Student: The target is a bacterial antibiotic biosynthesis monooxygenase: MAESKVTVIARIRAKTDKVQQVRGELLKLLAPTRAENGCINFDMHQGVTDQSQFLFHENWTSEAALKAHFETPHIKNWLRQAEGLLAEPLEVTLWSRVA

The starting antibody Fv, with heavy (HC) and light (LC) chains each numbered sequentially, is: VH: EVQLVQSGAEVKKPGESLKISCKGSGYKPLNKVIGWVRQMPGKGLEWMGMILRNIGLDYYSEKFKVQVTISADKSISTAYLQWSSLKASDTAMYYCARLPLGAKEENSYWGQGTLVTVSS VL: DIVMTQTPLSLSVTPGQPASISCRSSQSLVDDEGYTYLHWYLQKPGQSPQLLIYEVSNRASGVPDRFSGSGSGTDFTLKISRVEAEDVGVYYCMQTLRFRLTFGQGTKVEIK

Predicted starting complex, target first:
């Protein structure tokens, strides 16, 4: 049975005085995440009107690939570095592609 | 102040179902992981598994992944540990815990424990 | 799963004397960024476990400075410079490198 692909939307809001630091830390995630087995895409966006906001649009080949992603050193490092930098909790939601 | 409060002690017979709870309060925004630890009488600590409550992804110890179900209710900040059919060998103390999985702070919080006794 | 092996499993110490507990992991606990995911817990009689040392050598809040941790890679040590009556209990090392967390077997420390 083929495993279902999963789409992920991650939303990050930096504290106003930490925007550039958060941006730098998030940029470090791109190369190692895109190299992970099962990562289809990992696209980082910054808010046009509110530049303290960041959004990741991601697709993974399976839930198992996504679970492995959360155990990677680069995600653990990001979570460690994010302590105290965010205005609100990380928001991560999972989606099934319909069209 | 983070607090984890577990449901009370249980006395059960083999074959019965059971669901115990762990309610958290004062959670910091980035630390939304609740795990479960078993301690059999006179024995050491065994990690059973955990759930990333915001996403619903779970990570079971291989030993426990078919023995129990770990779940969460985000709306009331509660995690659950559930058996569909208890065995006498399930007699143990069960702790819920929040551990420092990516934080640089000493954020380790444990519930008071739930004693589960399963006997004929 | 990462196997954590503690030695000794039991330790009887005269008050005021030092104690040393070893923990060995079946694989390195160091990530690509140089962080080491090794922690120590103490479970006093009748109590829930409490964090003692996090990330090899950092004392948790309220932990006396007679406790120290050291090590690297796969070999780690917890030292108590002068054991006191309140230090009685079971000490566990634990790894968080993998989300399938594992504890060592525990080291029971008693006062002789």
């Amino acid at each position: 049975m083929a495993e279902s692909k999963v789409t992920v939307i991650a939303r990050i809001r930096a504290k106003t005085d930490k925007v550039q630091q958060v941006r730098g830390e998030l940029l470090k995630l791109l190369a190692p995440t895109r190299a992970e087995n099962g990562c289809i895409n990992f696209d980082m966006h910054q808010g046009v009107t509110d530049q303290s906001q960041f959004l990741f649009h991601e697709n993974w080949t399976s839930e198992a690939a996504l679970k492995a992603h959360f155990e990677t050193p680069h995600i653990k490092n990001w979570l460690r570095q994010a302590e105290g930098l965010l205005a609100e909790p990380l928001e991560v939601t999972l989606w099934s592609r319909v069209a | 102040e983070v607090q984890l409060v577990q449901s009370g002690a249980e006395v059960k017979k083999p074959g019965e179902s059971l669901k115990i709870s762990c309610k958290g309060s004062g959670y910091k925004p980035l630390n939304k992981v609740i795990g479960w630890v078993r301690q059999m009488p006179g024995k050491g600590l065994e990690w059973m598994g955990m759930i990333l409550r915001n996403i619903g992804l779970d990570y079971y110890s291989e030993k426990f992944k078919v023995q129990v179900t770990i779940s969460a209710d985000k709306s009331i900040s509660t995690a659950y540990l559930q058996w569909s059919s208890l065995k006498a060998s399930d007699t143990a103390m069960y702790y819920c815990a929040r551990l420092p999985l990516g934080a640089k702070e000493e954020n380790s919080y444990w519930g008071q424990g739930t004693l589960v006794t399963v006997s004929s | 799963d990462i196997v954590m092996t503690q030695t000794p499993l039991s330790l009887s110490v005269t008050p005021g004397q030092p104690a040393s507990i070893s923990c060995r992991s079946s694989q390195s606990l160091v990530d690509d960024e140089g962080y080491t995911y090794l922690h120590w817990y103490l479970q006093k009689p009748g109590q829930s476990p409490q964090l003692l040392i996090y990330e090899v050598s950092n004392r948790a809040s309220g932990v006396p400075d007679r406790f120290s941790g050291s090590g690297s890679g796969t070999d780690f040590t917890l030292k108590i410079s002068r054991v006191e009556a309140e230090d009685v209990g079971v000490y566990y090392c634990m790894q968080t490198l993998r989300f399938r967390l594992t504890f060592g077997q525990g080291t029971k420390v008693e006062i002789k």

Tutor: All structures and outcomes here are computed predictions rather than measurements.

Student: Does the LC D31S/E55M variant lose affinity for the target?

Tutor: Yes, predicted affinity falls sharply, so the starting design stays the parent. LC Asp31 rests against target Pro73, while LC Glu55 has no stable contact. The variant cannot be placed reliably, so its contacts offer no explanation. Removing two negative charges may matter, but neither mutation is tested alone.

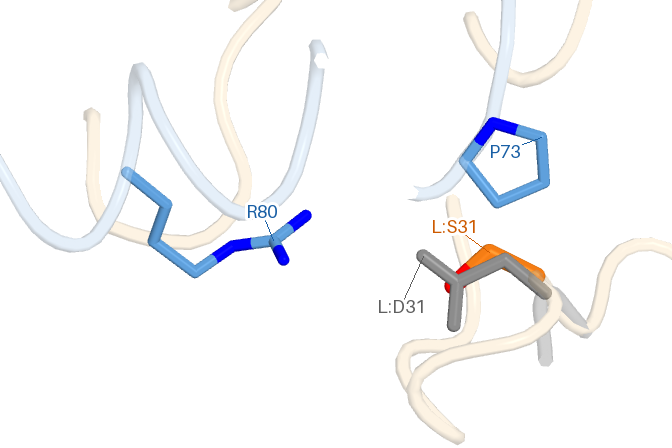
LC D31S is overlaid on the parent's pose near target Pro73 and Arg80, with the old side chain gray, the new one orange and target residues blue. In every panel, a dashed line is a polar contact in that particular model; some don't hold up in repeat predictions, and the text doesn't count them.

Student: Would you expect LC E33S/R98Y to help this binder engage the target?

Tutor: No, predicted engagement is about the same, and the parent stays. LC Tyr98 packs against target Glu71, which the arginine only brushes. LC position 33 trades a faint contact with target Asn77 for one with Pro73, and HC Leu30 loses target Glu83.

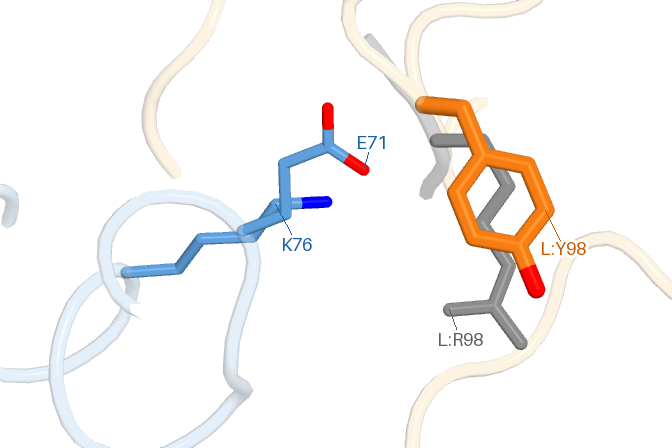
LC R98Y is shown with target Glu71 and Lys76.

Student: Is HC I55V/L57F predicted to bind more strongly?

Tutor: No, it appears comparable and is not kept. The shorter HC Val55 retains target Phe70 and Val92 but loses Leu94. HC Phe57 adds Leu94 to the leucine's contacts with target Glu63, Leu66, Lys67 and Phe70, so hydrophobic coverage may simply be redistributed.

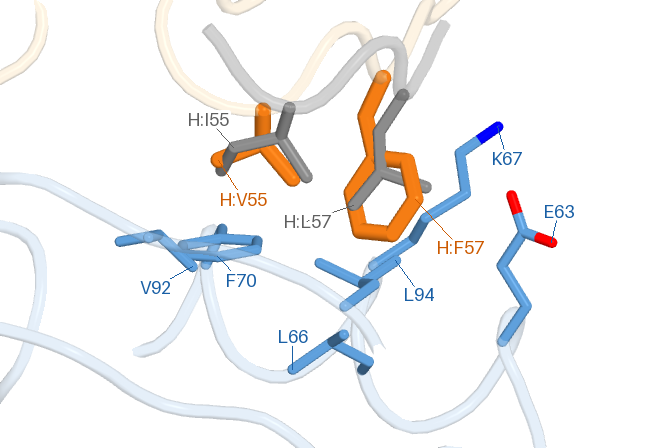
HC I55V/L57F is shown with target Glu63, Leu66, Lys67, Phe70, Val92 and Leu94.

Student: Does HC G102Y with LC E33Y lose affinity?

Tutor: No, it gains a great deal of predicted affinity and becomes the parent. HC Gly102 only grazes target Lys76, whereas tyrosine packs against Lys76 and Leu79. LC Glu33 hardly reaches target Asn77, whereas tyrosine covers Pro73, His74 and Asn77. Both rings plausibly bury helical surface that was left open, though their shares cannot be separated. Target Glu83 also loses its contact with HC Leu30 and a potentially repulsive neighbour, HC Glu105.

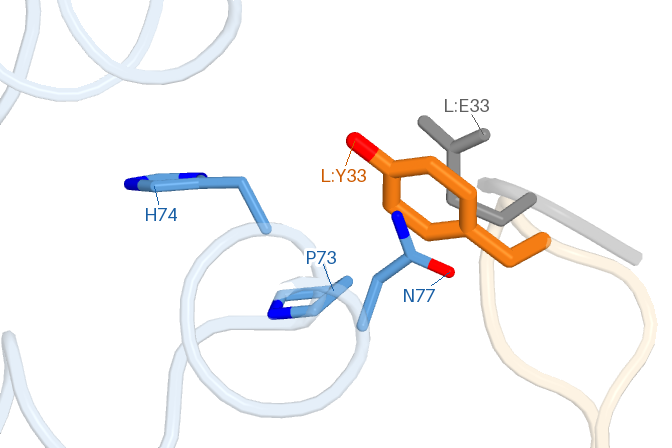
LC E33Y is shown with target Pro73, His74 and Asn77.

Student: Would you expect HC N31I with LC Y33F to help?

Tutor: No, modelled engagement seems unaffected, so the parent stays. HC Asn31 has no lasting contact, while isoleucine reaches target Phe70, Leu79 and Leu90. LC Phe33 keeps the tyrosine's partners. The contacts do not explain why the added packing brings no gain.

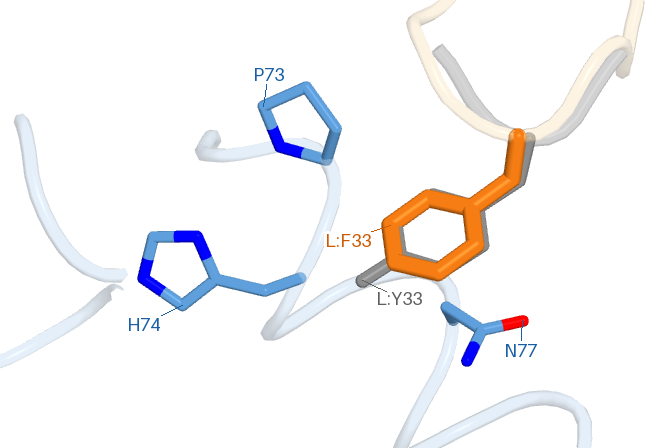
LC Y33F is shown with target Pro73, His74 and Asn77.

Student: Is HC N31I/R53M predicted to bind more strongly?

Tutor: Yes, it appears to, and it becomes the parent. HC Ile31 again meets target Phe70, Leu79 and Leu90, a greasy patch that should suit it better than asparagine. HC position 53 holds no contact as either arginine or methionine. Since N31I brings no gain in the previous step, removing the arginine may help indirectly, or the pairing may matter.

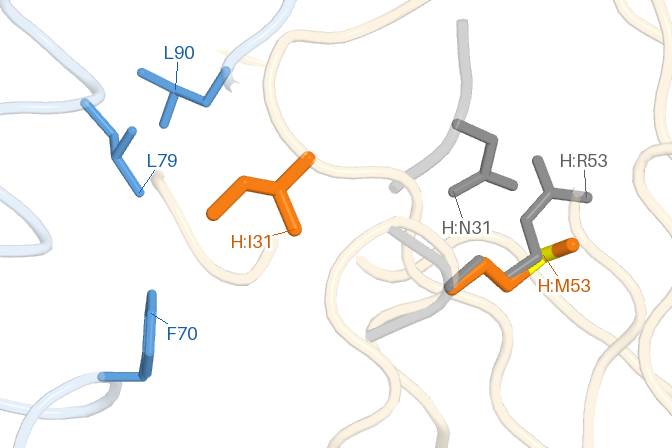
HC N31I/R53M is shown near target Phe70, Leu79 and Leu90, with the old binder overlaid on the new pose.

Student: Does HC I55W/A103Q lose affinity?

Tutor: Yes, predicted affinity is lost, and the parent stays. HC Trp55 touches target Phe70 and Val92, just as isoleucine does. HC Gln103 hydrogen-bonds to target Arg80, which alanine only skims, and LC Tyr37 also gains a bond to it. These contacts do not explain the loss, though tryptophan may be too bulky here.

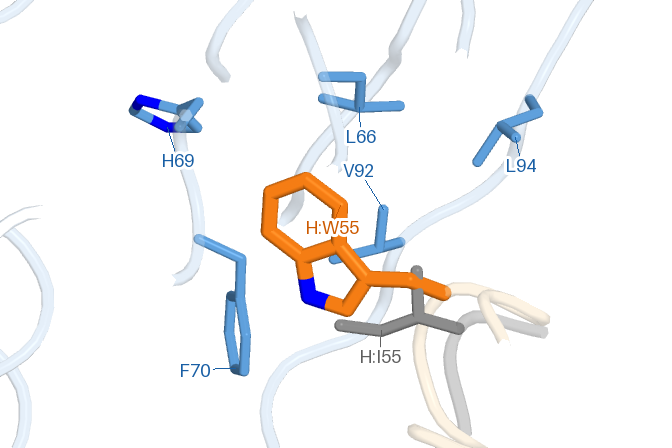
HC I55W is shown with target Leu66, His69, Phe70, Val92 and Leu94.

Student: Would you expect LC Y33I/R98F to help?

Tutor: No, predicted engagement hardly changes, and neither mutation is kept. LC Ile33 holds target Pro73 and Asn77 but loses His74. LC Phe98, like arginine, only brushes target Glu71 and Lys76, while HC Tyr59 gains packing against Glu71. A ring at LC position 33 seems dispensable.

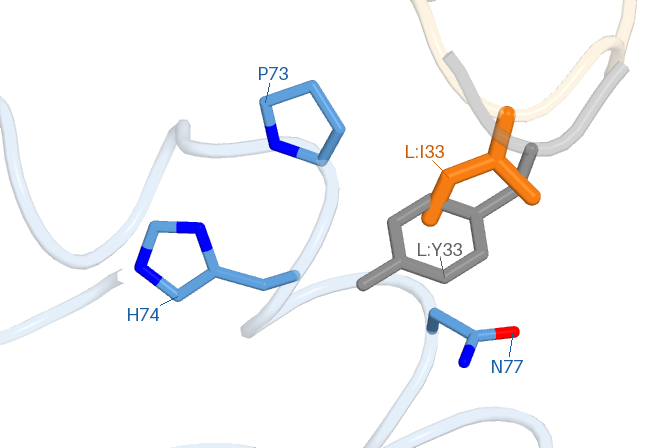
LC Y33I is shown with target Pro73, His74 and Asn77.

Student: Is HC L57M/A103E with LC D31F predicted to bind more strongly?

Tutor: No, it appears to bind more weakly and is dropped. HC Met57 adds target Leu94 to the leucine's contacts, and LC Phe31 adds target Lys76 to Pro73. However, HC Glu103 replaces a faint touch on target Arg80 with a negative charge near Glu83, and HC Leu52 loses target Phe70. Repulsion is a plausible cause, but so are the lost packing and the removal of LC Asp31.

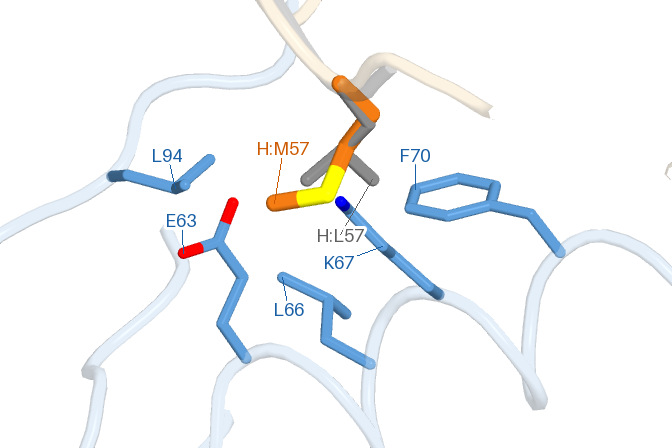
HC L57M is shown with target Glu63, Leu66, Lys67, Phe70 and Leu94.

Student: Does HC L30N/A103S with LC Y33F lose affinity?

Tutor: No, predicted affinity is preserved, and the parent stays. HC Leu30 lies against target Ala82 and Leu86, while asparagine meets Leu86 and Leu90, bonding backbone to backbone with the latter. HC Ser103 remains marginal, and LC Phe33 keeps the same partners. New backbone hydrogen bonds, from HC Tyr102 to target Arg80 and HC Lys104 to target Glu83, bring no net gain.

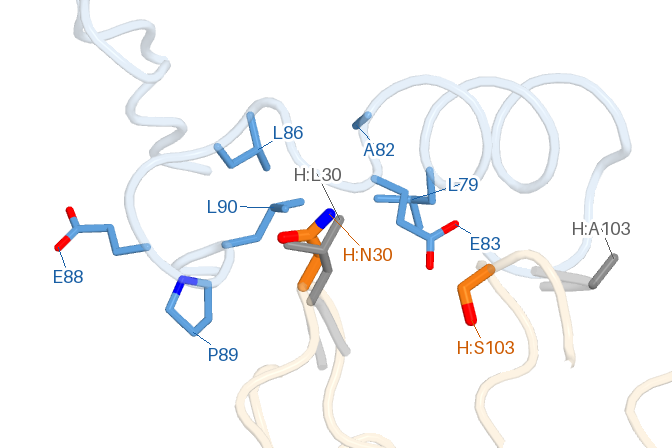
HC L30N/A103S is shown with target residues including Ala82, Glu83, Leu86 and Leu90.

Student: Would you expect HC K28I/P100D/E106Y to help?

Tutor: Yes, it is predicted to help, and it becomes the parent. None of the old residues has a stable contact, and of the new ones only HC Ile28 grazes the target, at Pro89. Elsewhere, HC Lys104 gains backbone hydrogen bonds with target Arg80 and Glu83, while LC Thr96 loses one with target Lys76. The benefit is probably indirect: replacing a rigid proline and moving a charge could reshape the third HC binding loop. No single mutation can take the credit.

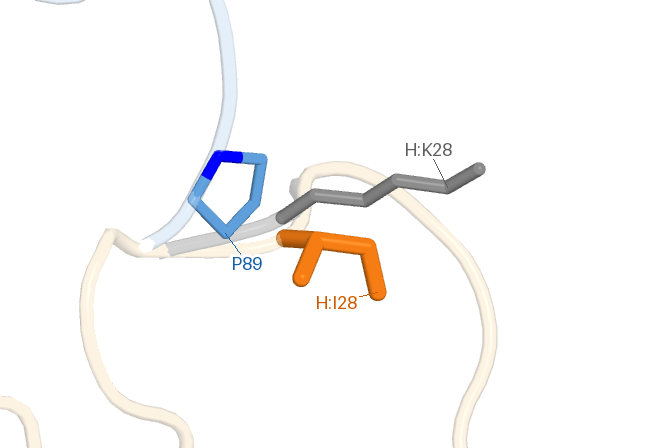
HC K28I is shown with target Pro89.

Student: Is LC Y33A/Y37G predicted to bind more strongly?

Tutor: No, it appears comparable, so the parent stays. LC Ala33 keeps target Asn77 but loses Pro73 and His74, and LC Gly37 gives up target Lys76. Target Arg80 loses its bonds to LC Glu55 and HC Lys104 but forms a salt bridge with LC Asp31, while LC Asp32 settles against target Pro73. These shifts may compensate. The tolerance also hints that HC Tyr102 matters more than LC Tyr33.

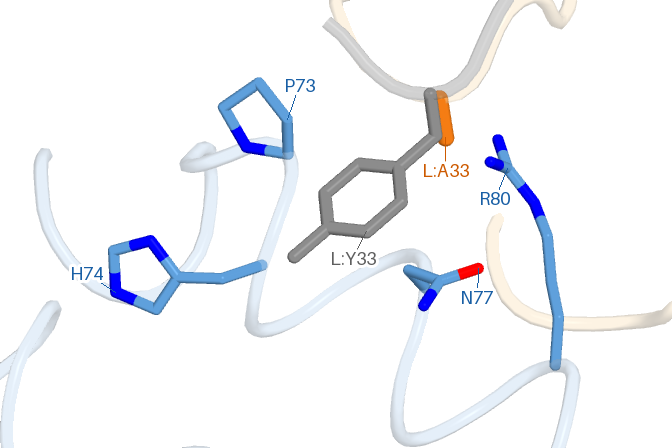
LC Y33A is shown with target Pro73, His74, Asn77 and Arg80.

Student: Does HC L30V/I31L lose affinity?

Tutor: No, computed affinity is preserved, and the parent is unchanged. HC Val30 trades packing against target Leu79 and Ala82 for Leu90, keeping Leu86 and the backbone bond to Leu90. HC Leu31 retains target Phe70 but loses Leu79. This patch seems to accept different aliphatic shapes.

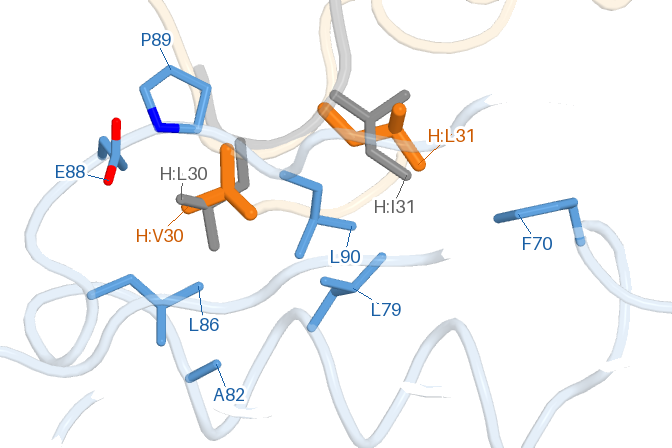
HC L30V/I31L is shown with target residues including Phe70, Leu79, Ala82, Leu86 and Leu90.

Student: Would you expect HC L30N with LC D32S to help?

Tutor: No, modelled engagement seems unaffected, and neither is kept. HC Asn30 only skims the patch where leucine packs, and both HC position 30 and HC Asn54 lose hydrogen bonds to the backbone of target Leu90. LC position 32 grazes target Pro73 either way. The contacts leave this tolerance unexplained.

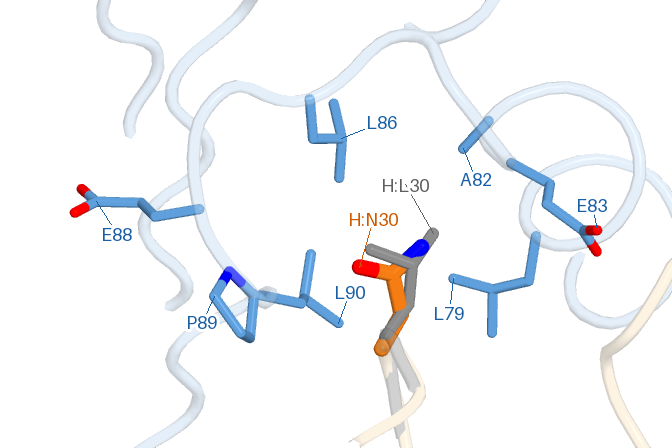
HC L30N is shown with target residues including Leu79, Ala82, Leu86 and Leu90.

Student: Is HC I28V/P29S predicted to bind more strongly?

Tutor: No, it appears comparable, and the parent stays. Both positions lose a faint touch on target Pro89, and HC Leu30 loses its backbone bond to target Leu90. Target Arg80 exchanges bonds with HC Lys104 and LC Glu55 for one with LC Tyr37, suggesting that it accepts alternative partners.

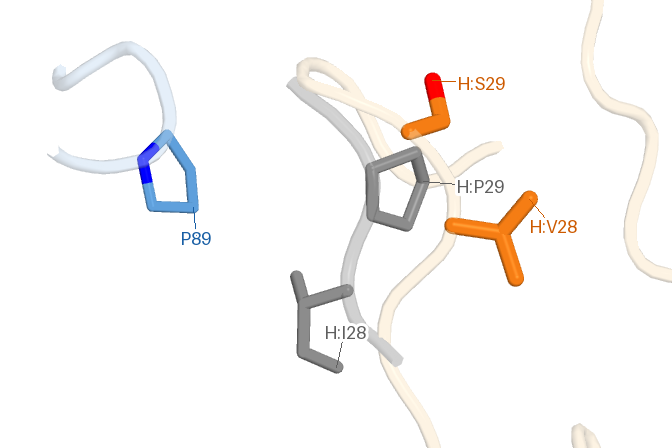
HC I28V/P29S is shown with target Pro89.

Student: Which design ranks highest overall?

Tutor: The one carrying HC K28I/N31I/R53M/P100D/G102Y/E106Y and LC E33Y. Its interface is confidently modelled, and it is predicted to bind far better than the start.

Its sequence is: VH: EVQLVQSGAEVKKPGESLKISCKGSGYIPLIKVIGWVRQMPGKGLEWMGMILMNIGLDYYSEKFKVQVTISADKSISTAYLQWSSLKASDTAMYYCARLDLYAKEYNSYWGQGTLVTVSS VL: DIVMTQTPLSLSVTPGQPASISCRSSQSLVDDYGYTYLHWYLQKPGQSPQLLIYEVSNRASGVPDRFSGSGSGTDFTLKISRVEAEDVGVYYCMQTLRFRLTFGQGTKVEIK

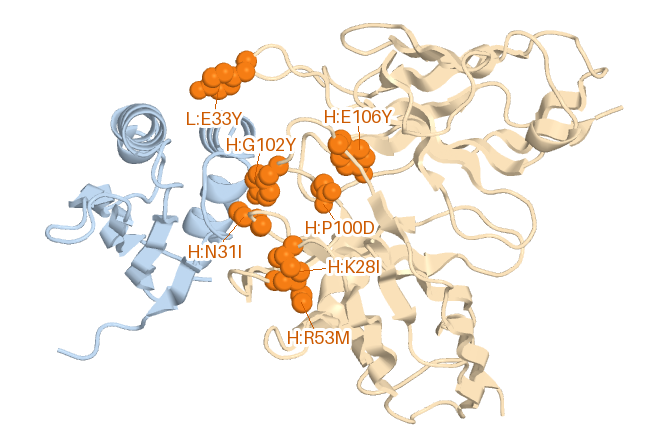
The whole final complex is shown with the target pale blue, the binder pale orange and side chains that differ from the start as orange spheres.

Student: What does this target want from a binder?

Tutor: The predictions favor hydrophobic cover around target Phe70 and Leu79. Aliphatic residues at HC 31, 52, 55 and 57 supply it along with LC Phe99, while HC Tyr102 lies across target Lys76 and Leu79. Polar contacts border this core: HC Asp58 and Tyr59 hold target Lys67, LC Leu97 makes a backbone bond with target Lys76, and LC Glu55 and HC Lys104 meet target Arg80. HC 30 and LC 33 and 98 tolerate varied side chains.

The predictions argue against tryptophan at HC 55, an acid at HC 103 beside target Glu83, and removing LC Asp31 and Glu55 together, though each warning rests on combined mutations. They also show that extra contacts alone do not guarantee stronger modelled binding.